# An antibody Fv against the chaperone NapD

The target is NapD from Hyphomicrobiales: MHEAVVISSLIVHARPAEMAVVRAAIAAMPGAEIHADDAAGRLIVVLETVSDRELTEMTTAIGAIGGVVGVNLVYHHTEGSAAKPAQPIRE

The starting Fv, numbered sequentially along each chain: VH: EVQLVESGGGLVQPGGSLRLSCAASGFTNILLATHWVRQAPGKGLEWVASIYEKVDITSYADSVKGRFTISADTSKNTAYLQMNSLRAEDTAVYYCARANDGVRSADELEYFAYWGQGTLVTVSS VL: DIQMTQSPSSLSASVGDRVTITCRASQSVIKKLVAWYQQKPGKAPKLLIYSDSKLQSGVPSRFSGSRSGTDFTLTISSLQPEDFATYYCQQRGEGGRYTFGQGTKVELK

Computed backbone of the complex, before any changes:
């Protein structure tokens, strides 16, 4: 059986003065990776989670970071969500 | 059938300008980022600039910051590298590159799975 | 930025040899992984290994990657004629900035 993986891309908006704190908080989250950020306080964050529930939990946690003023989901993809034992797994 | 094609290279004098293009086809639109990597004759690879096209977030190597500008026209699936105030050390083959588009994990988005064939820029008097 | 130093700068080897190339990062970076690229003269680079040890689709299994601290290793278990090329490591740093190693040329002995 294939393991389901949810891959999401977020644009996180933070107050520029608080970028160092926001960067550090996101960098400490398992399954989160900052791909880019700029001086205007925008961050591109990619999340790898095992479920939509975990995605919601992580997105909520990011929104609660001091200095974060917005979180926008840009992309959401579930890999292997339809995996079934209709055929044997082959190698 | 993903494809990247660079164009716009040529011979230019020091202090001059060139605009390179990177035309992309066959990609699905996950989080489009286009990267420029250059290679001086007989030398190694040097990352130059990146753009996350839908959000216009950019990054630059220190060696080109202030002289080069990366941009994109998403309606044409094309990224551009505007190179101003060119110097002899900017002489290189310029490649555009993109990460894997059909992802099975998030870490595939970080590395350059697709490359164009390169376009030569020569800065010489 | 993290500096990536490759060793050796070049090596000579025979078909069938085990080849090992090392890339050292200037500092340990948690969650930052390394990719390896192959480049033949006149050609664009080709991704071989990503995330330290994951094989890119279509890459032969004689290529493998590993990590020990800040040392990252590309191994070719039995060198083939098409493997004579230059190899580069790469890491992504903060702010979406990338760094390549200076390259290792693998030549026929």
């Amino acid at each position: 059986m294939h393991e389901a993986v949810v891959i999401s891309s977020l644009i996180v908006h933070a107050r520029p003065a608080e970028m160092a704190v926001v960067r550090a908080a996101i960098a400490a989250m398992p399954g989160a990776e900052i791909h880019a950020d700029d001086a205007a306080g925008r961050l591109i964050v990619v999340l790898e989670t095992v479920s939509d529930r975990e995605l919601t939990e992580m997105t909520t946690a990011i929104g609660a970071i001091g200095g974060v003023v917005g979180v926008n989901l840009v992309y959401h993809h579930t890999e292997g969500s339809a995996a079934k034992p209709a055929q044997p797994i082959r190698e | 059938e993903v494809q990247l094609v660079e164009s716009g290279g040529g011979l230019v004098q020091p202090g001059g300008s060139l605009r390179l293009s990177c035309a992309a086809s066959g990609f699905t639109n996950i989080l489009l980022a286009t990267h420029w990597v250059r290679q001086a004759p007989g030398k190694g690879l040097e990352w130059v600039a990146s753009i996350y096209e839908k959000v216009d977030i950019t990054s630059y190597a220190d060696s080109v910051k202030g002289r080069f500008t990366i941009s994109a026209d998403t309606s044409k699936n094309t990224a551009y590298l505007q190179m101003n105030s060119l110097r002899a050390e900017d002489t290189a083959v310029y490649y555009c590159a993109r990460a894997n588009d059909g992802v099975r994990s998030a870490d595939e988005l970080e590395y350059f799975a697709y490359w164009g064939q390169g376009t030569l820029v020569t800065v010489s008097s | 930025d993290i500096q990536m130093t490759q060793s050796p700068s070049s090596l000579s080897a025979s078909v069938g040899d085990r080849v090992t190339i090392t890339c050292r990062a200037s500092q340990s970076v948690i969650k930052k992984l390394v990719a390896w690229y192959q480049q033949k003269p006149g050609k664009a680079p080709k991704l071989l290994i990503y995330s330290d040890s994951k094989l890119q689709s279509g890459v032969p299994s004689r290529f493998s990657g590993s990590r020990s601290g800040t040392d990252f290793t590309l191994t070719i278990s039995s060198l083939q004629p098409e493997d004579f090329a230059t190899y580069y490591c790469q890491q992504r740093g903060e702010g979406g900035r990338y760094t390549f190693g200076q390259g290792t040329k693998v030549e026929l002995k």

All structures and changes in binding described here are computed predictions, not measurements.

## The VH loops

Round 1. VH Glu110 sits close to the target's Glu33, acid beside acid. What does VH E110K do?

Prediction: affinity is higher, and this design becomes the baseline. Lys110 forms a salt bridge with Glu33 and packs against it and target His35. Turning repulsion into attraction probably outweighs the few VH contacts lost elsewhere.

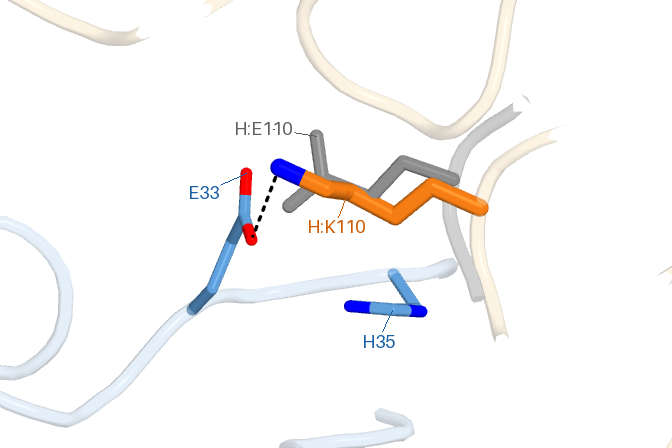
VH E110K beside target Glu33 and His35, with the old side chain gray, the new one orange and target residues blue. Here and below, any dashes link polar atoms that lie close in one sampled model; only those that persist from model to model count as bonds in the text.

Round 2. VH Asn29 rests on target Tyr75, VH Leu31 on Ser9, Ile44 and Val74, and VH Tyr52 on Ala36 and Ile44. How does VH N29L/L31F/Y52H fare?

Prediction: it is a poorer binder. Leu29 keeps Tyr75 and Phe31 adds it, while His52 lets go of Ala36. No single substitution can be blamed.

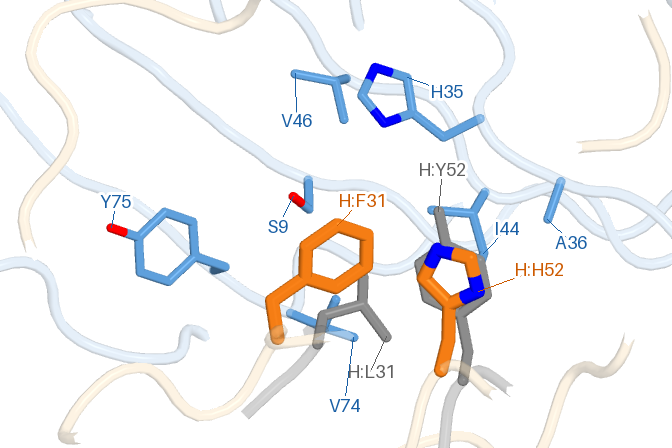
VH L31F/Y52H with target Ser9, Ala36, Ile44, Val74 and Tyr75.

Round 3. VH Val103 hydrogen-bonds to target His77 through its backbone. What comes of adding one carbon with VH V103I?

Prediction: affinity is lower. Ile103 only grazes target Ile7, His77 and Glu79, and the hydrogen bond is gone. The larger side chain may shift the loop without gaining useful packing.

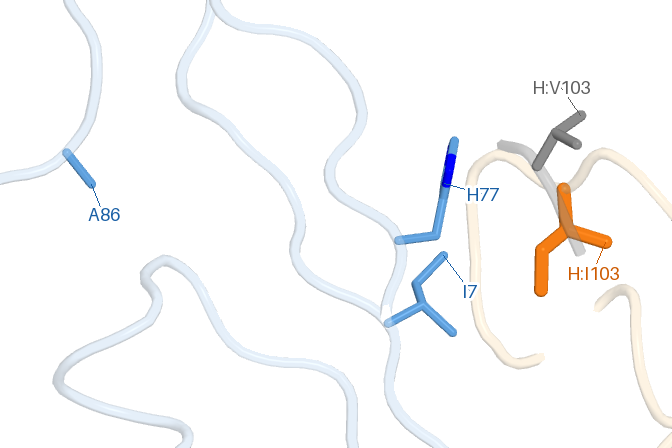
VH V103I near target Ile7 and His77.

## Around target His35

Round 4. VL Arg92, in CDR-L3, lies against target His35 and hydrogen-bonds to its backbone. How does VL R92Y compare?

Prediction: the variant binds more poorly. Tyr92 keeps both interactions and adds a hydrogen bond to the backbone of target Ile34, so the contacts do not explain the loss.

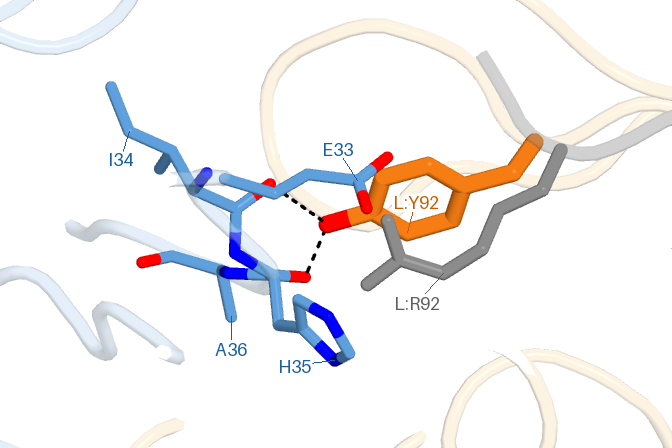
VL R92Y beside target Glu33, Ile34, His35 and Ala36.

Round 5. VH Tyr52, in CDR-H2, covers target Ala36 and Ile44. What happens with VH Y52E?

Prediction: affinity is about the same, and the baseline stays. Glu52 keeps both contacts and hydrogen-bonds to target His35, while nearby packing is reshuffled. The aromatic ring appears dispensable here.

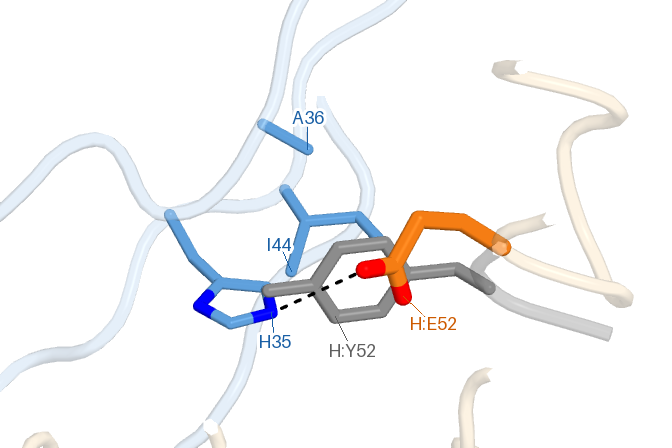
VH Y52E with target His35, Ala36 and Ile44.

Round 6. VL Arg92 still holds target His35 by packing and a hydrogen bond to the backbone. What about VL R92H?

Prediction: this is a better binder, and it joins E110K in the baseline. His92 makes the same contacts as arginine, leaving the gain unexplained. Perhaps a compact ring fits more comfortably than either flexible arginine or bulkier tyrosine.

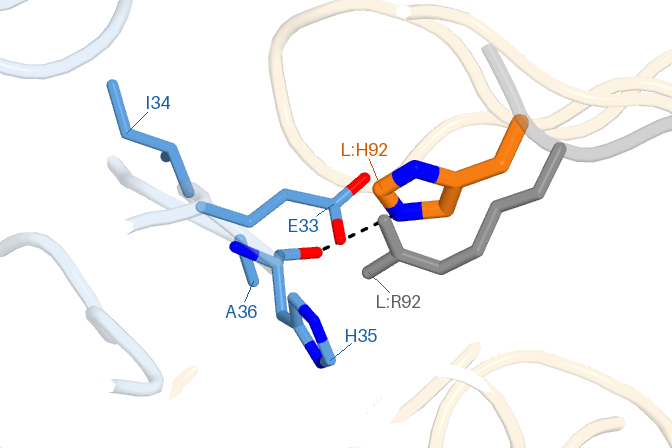
VL R92H beside target Glu33, Ile34, His35 and Ala36.

## CDR-H3 and the interface rim

Round 7. VH Asn29 now hydrogen-bonds to target Tyr75 as well as resting on it. VH Val103 skims Ile7, His77 and Glu79, and VL Glu94 just reaches Arg23. What follows from VH N29M/V103S with VL E94Y?

Prediction: affinity is far lower. The complex cannot be modelled reliably, so there are no new contacts to interpret.

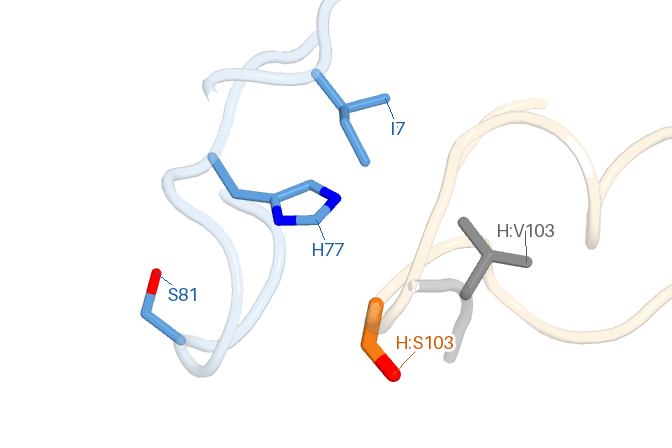
VH V103S near target Ile7, His77 and Ser81.

Round 8. VH Tyr52 covers target Ala36 and Ile44, VH Ser105 brushes Ile7 and Glu48, and VH Lys110 pairs with Glu33. How does VH Y52H/S105K/K110V do?

Prediction: it is a much poorer binder. Lys105 gains a salt bridge to Glu48 and His52 adds contact with target His35, but Val110 touches only His35. Losing the Glu33 bridge is a plausible cause, though three simultaneous substitutions leave that uncertain.

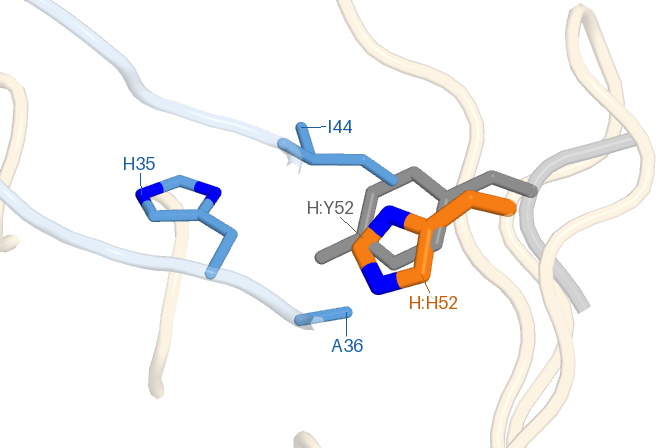
VH Y52H with target His35, Ala36 and Ile44.

Round 9. VL Glu94 makes only glancing contact with target Arg23, in a helix. What is the effect of VL E94W?

Prediction: affinity is much lower, even though Trp94 packs against Arg23. Opposite charges attract without close contact, so the acid may have contributed more than its light touch suggests.

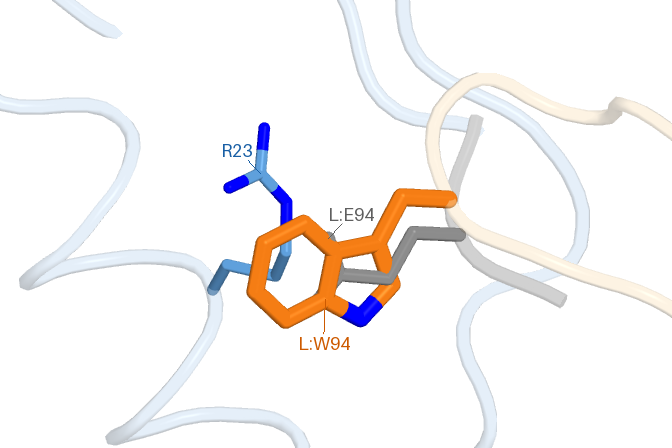
VL E94W beside target Arg23.

Round 10. VH Leu31, in CDR-H1, lies on target Ser9 and Val74. What if VH L31G removes the side chain?

Prediction: the design binds more poorly. Gly31 makes no lasting contact. New hydrogen bonds from VH Tyr52 and Lys54 to the target's backbone apparently cannot make up for uncovering this patch.

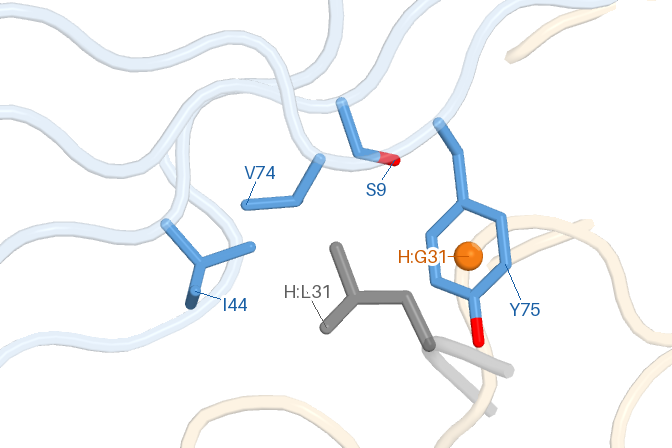
VH L31G with target Ser9, Ile44, Val74 and Tyr75.

Round 11. Back at VL Glu94, just within reach of target Arg23, what does VL E94Y do alone?

Prediction: affinity is lower, though less so than with tryptophan. Tyr94 lies against Arg23, and VH Leu31 loses target Val74. Both aromatics add packing and both lose, which suggests that charge matters more here. This substitution may also explain part of round 7.

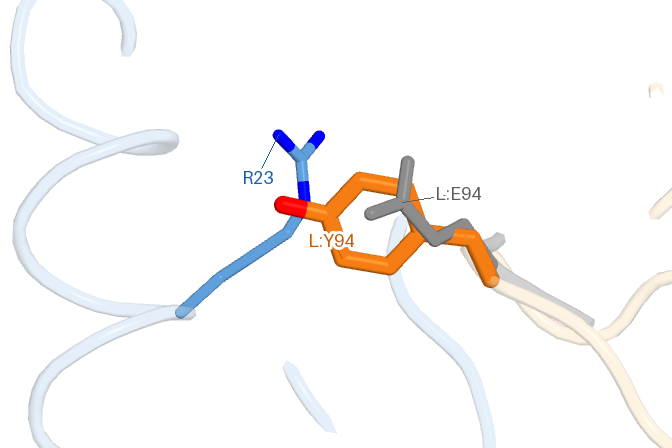
VL E94Y beside target Arg23.

## CDR-H2, CDR-H3 and CDR-L3

Round 12. VH Lys54 has no stable target contact, VH Ser105 brushes target Ile7 and Glu48, and VL Gly95 skims Ala36 and Asp37. Where does VH K54R/S105R with VL G95Y land?

Prediction: it is a poorer binder. Arg54 stays unengaged, Arg105 forms a salt bridge with Glu48, and Tyr95 leans on target Arg23. VL His92 loses its hydrogen bond to the target's His35 backbone, perhaps because replacing glycine reshapes CDR-L3.

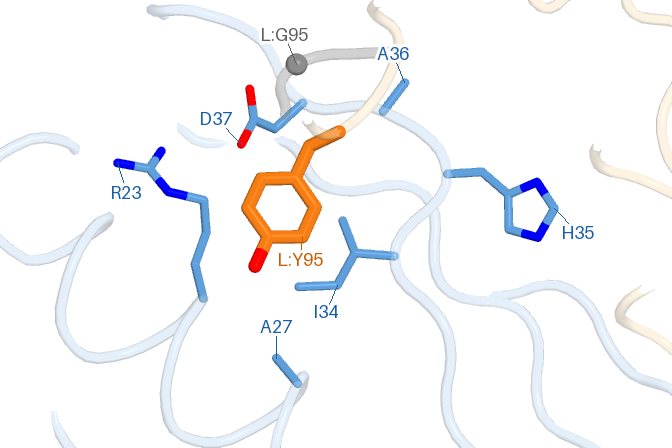
VL G95Y with target Arg23, Ala27, Ala36 and Asp37.

Round 13. VH Asp101 grazes target Tyr75, VH Ser105 brushes Ile7 and Glu48, and VH Leu109 sits on Val46. What does VH D101F/S105T/L109F bring?

Prediction: affinity is far lower. Phe109 spreads across target Ile7, His35 and Val46 and Thr105 meets Glu48, while Phe101 finds no steady partner. VH Val55 and Asp56 lose their backbone hydrogen bonds to target Arg42, so added bulk in CDR-H3 may displace CDR-H2.

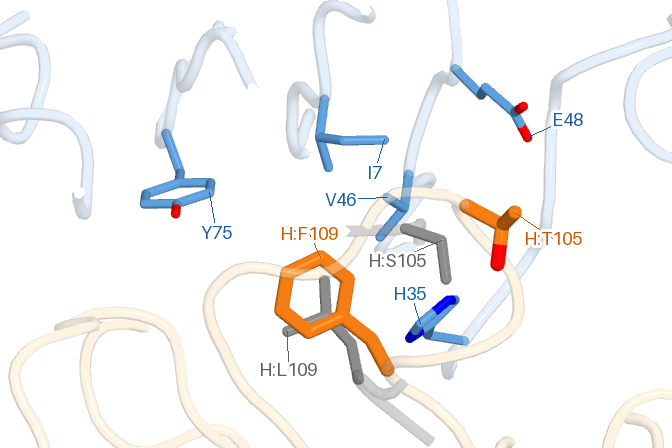
VH S105T/L109F with target Ile7, His35, Val46 and Glu48.

Round 14. VH Tyr52 covers target Ala36 and Ile44, VH Asp101 grazes Tyr75, and VL Gly96 lightly touches His35, Ala36 and Asp37. What about VH Y52R/D101R with VL G96A?

Prediction: the variant is a far poorer binder. No trustworthy placement on the target emerges, and the cause remains open.

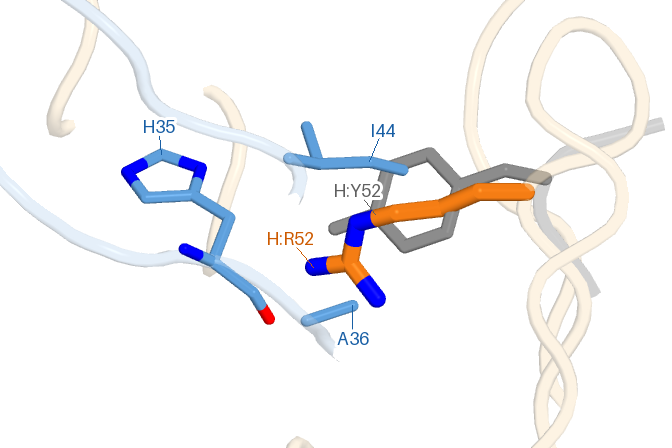
VH Y52R, laid onto the baseline's pose, with target His35, Ala36 and Ile44.

Round 15. VH Val55 touches target Ile11 and hydrogen-bonds through its backbone to Arg42, VH Ile57 rests on Arg42 and Ile44, and VH Gly102 has no regular contact. How does VH V55F/I57F/G102R fare?

Prediction: affinity is higher, and all three substitutions are kept. Phe55 gives up the hydrogen bond but covers target Ser9, Ile11, Ile44 and Val74, taking over Ser9 and Val74 from VH Leu31. Phe57 spans Ala36, Asp37, Asp38, Arg42 and Ile44, and Arg102 forms a salt bridge with Glu79. Broader packing and the new charge pair may both help, but their shares cannot be separated.

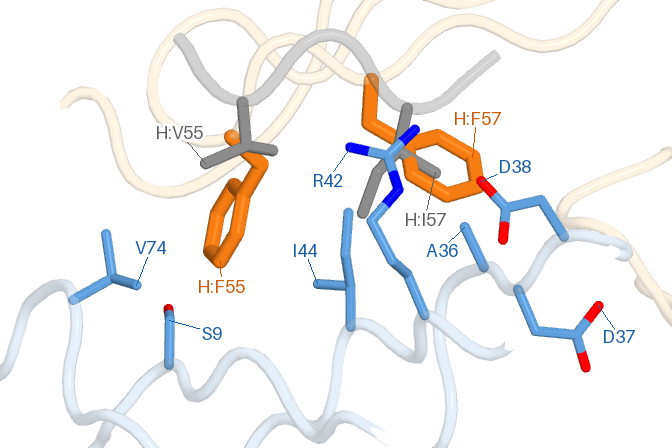
VH V55F/I57F with target Ser9, Ala36, Asp37, Asp38, Arg42, Ile44 and Val74.

## The whole interface

The best design carries VH V55F/I57F/G102R/E110K and VL R92H. Its predicted affinity is far higher than the starting design's, and its interface is modelled with confidence.

Its sequence: VH: EVQLVESGGGLVQPGGSLRLSCAASGFTNILLATHWVRQAPGKGLEWVASIYEKFDFTSYADSVKGRFTISADTSKNTAYLQMNSLRAEDTAVYYCARANDRVRSADELKYFAYWGQGTLVTVSS VL: DIQMTQSPSSLSASVGDRVTITCRASQSVIKKLVAWYQQKPGKAPKLLIYSDSKLQSGVPSRFSGSRSGTDFTLTISSLQPEDFATYYCQQHGEGGRYTFGQGTKVELK

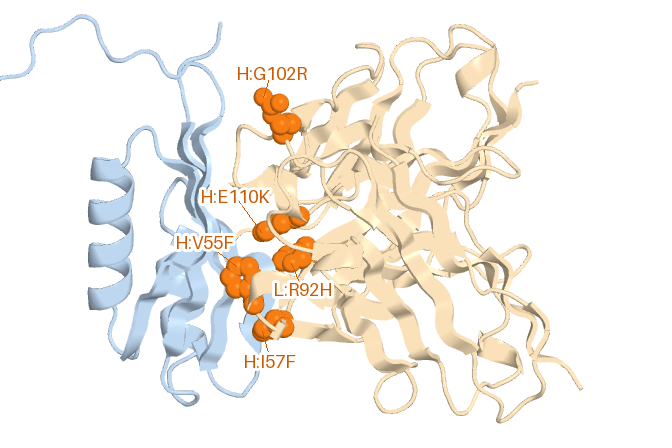
The final complex, with the target pale blue, the binder pale orange and side chains that differ from the start as orange spheres.

What does NapD want from a binder? The predictions favor complementary charges: lysine at VH 110 facing target Glu33, and glutamate at VL 94, which forms a salt bridge with target Arg23 in the best design. They favor histidine at VL 92, against target His35, over arginine or tyrosine. They also favor covering the largely nonpolar patch of target Ser9, Ile11, Ile44 and Val74, best achieved with phenylalanines at VH 55 and 57, a gain seen only together with VH Arg102 facing target Glu79. VH 52 accepts tyrosine or glutamate.

The predictions argue against an acid at VH 110, large aromatics at VL 94, isoleucine at VH 103 and glycine at VH 31 while that position covers the patch. Extra contacts are not enough in themselves: both designs that bridged VH 105 to target Glu48 are poorer predicted binders, although each carried other substitutions.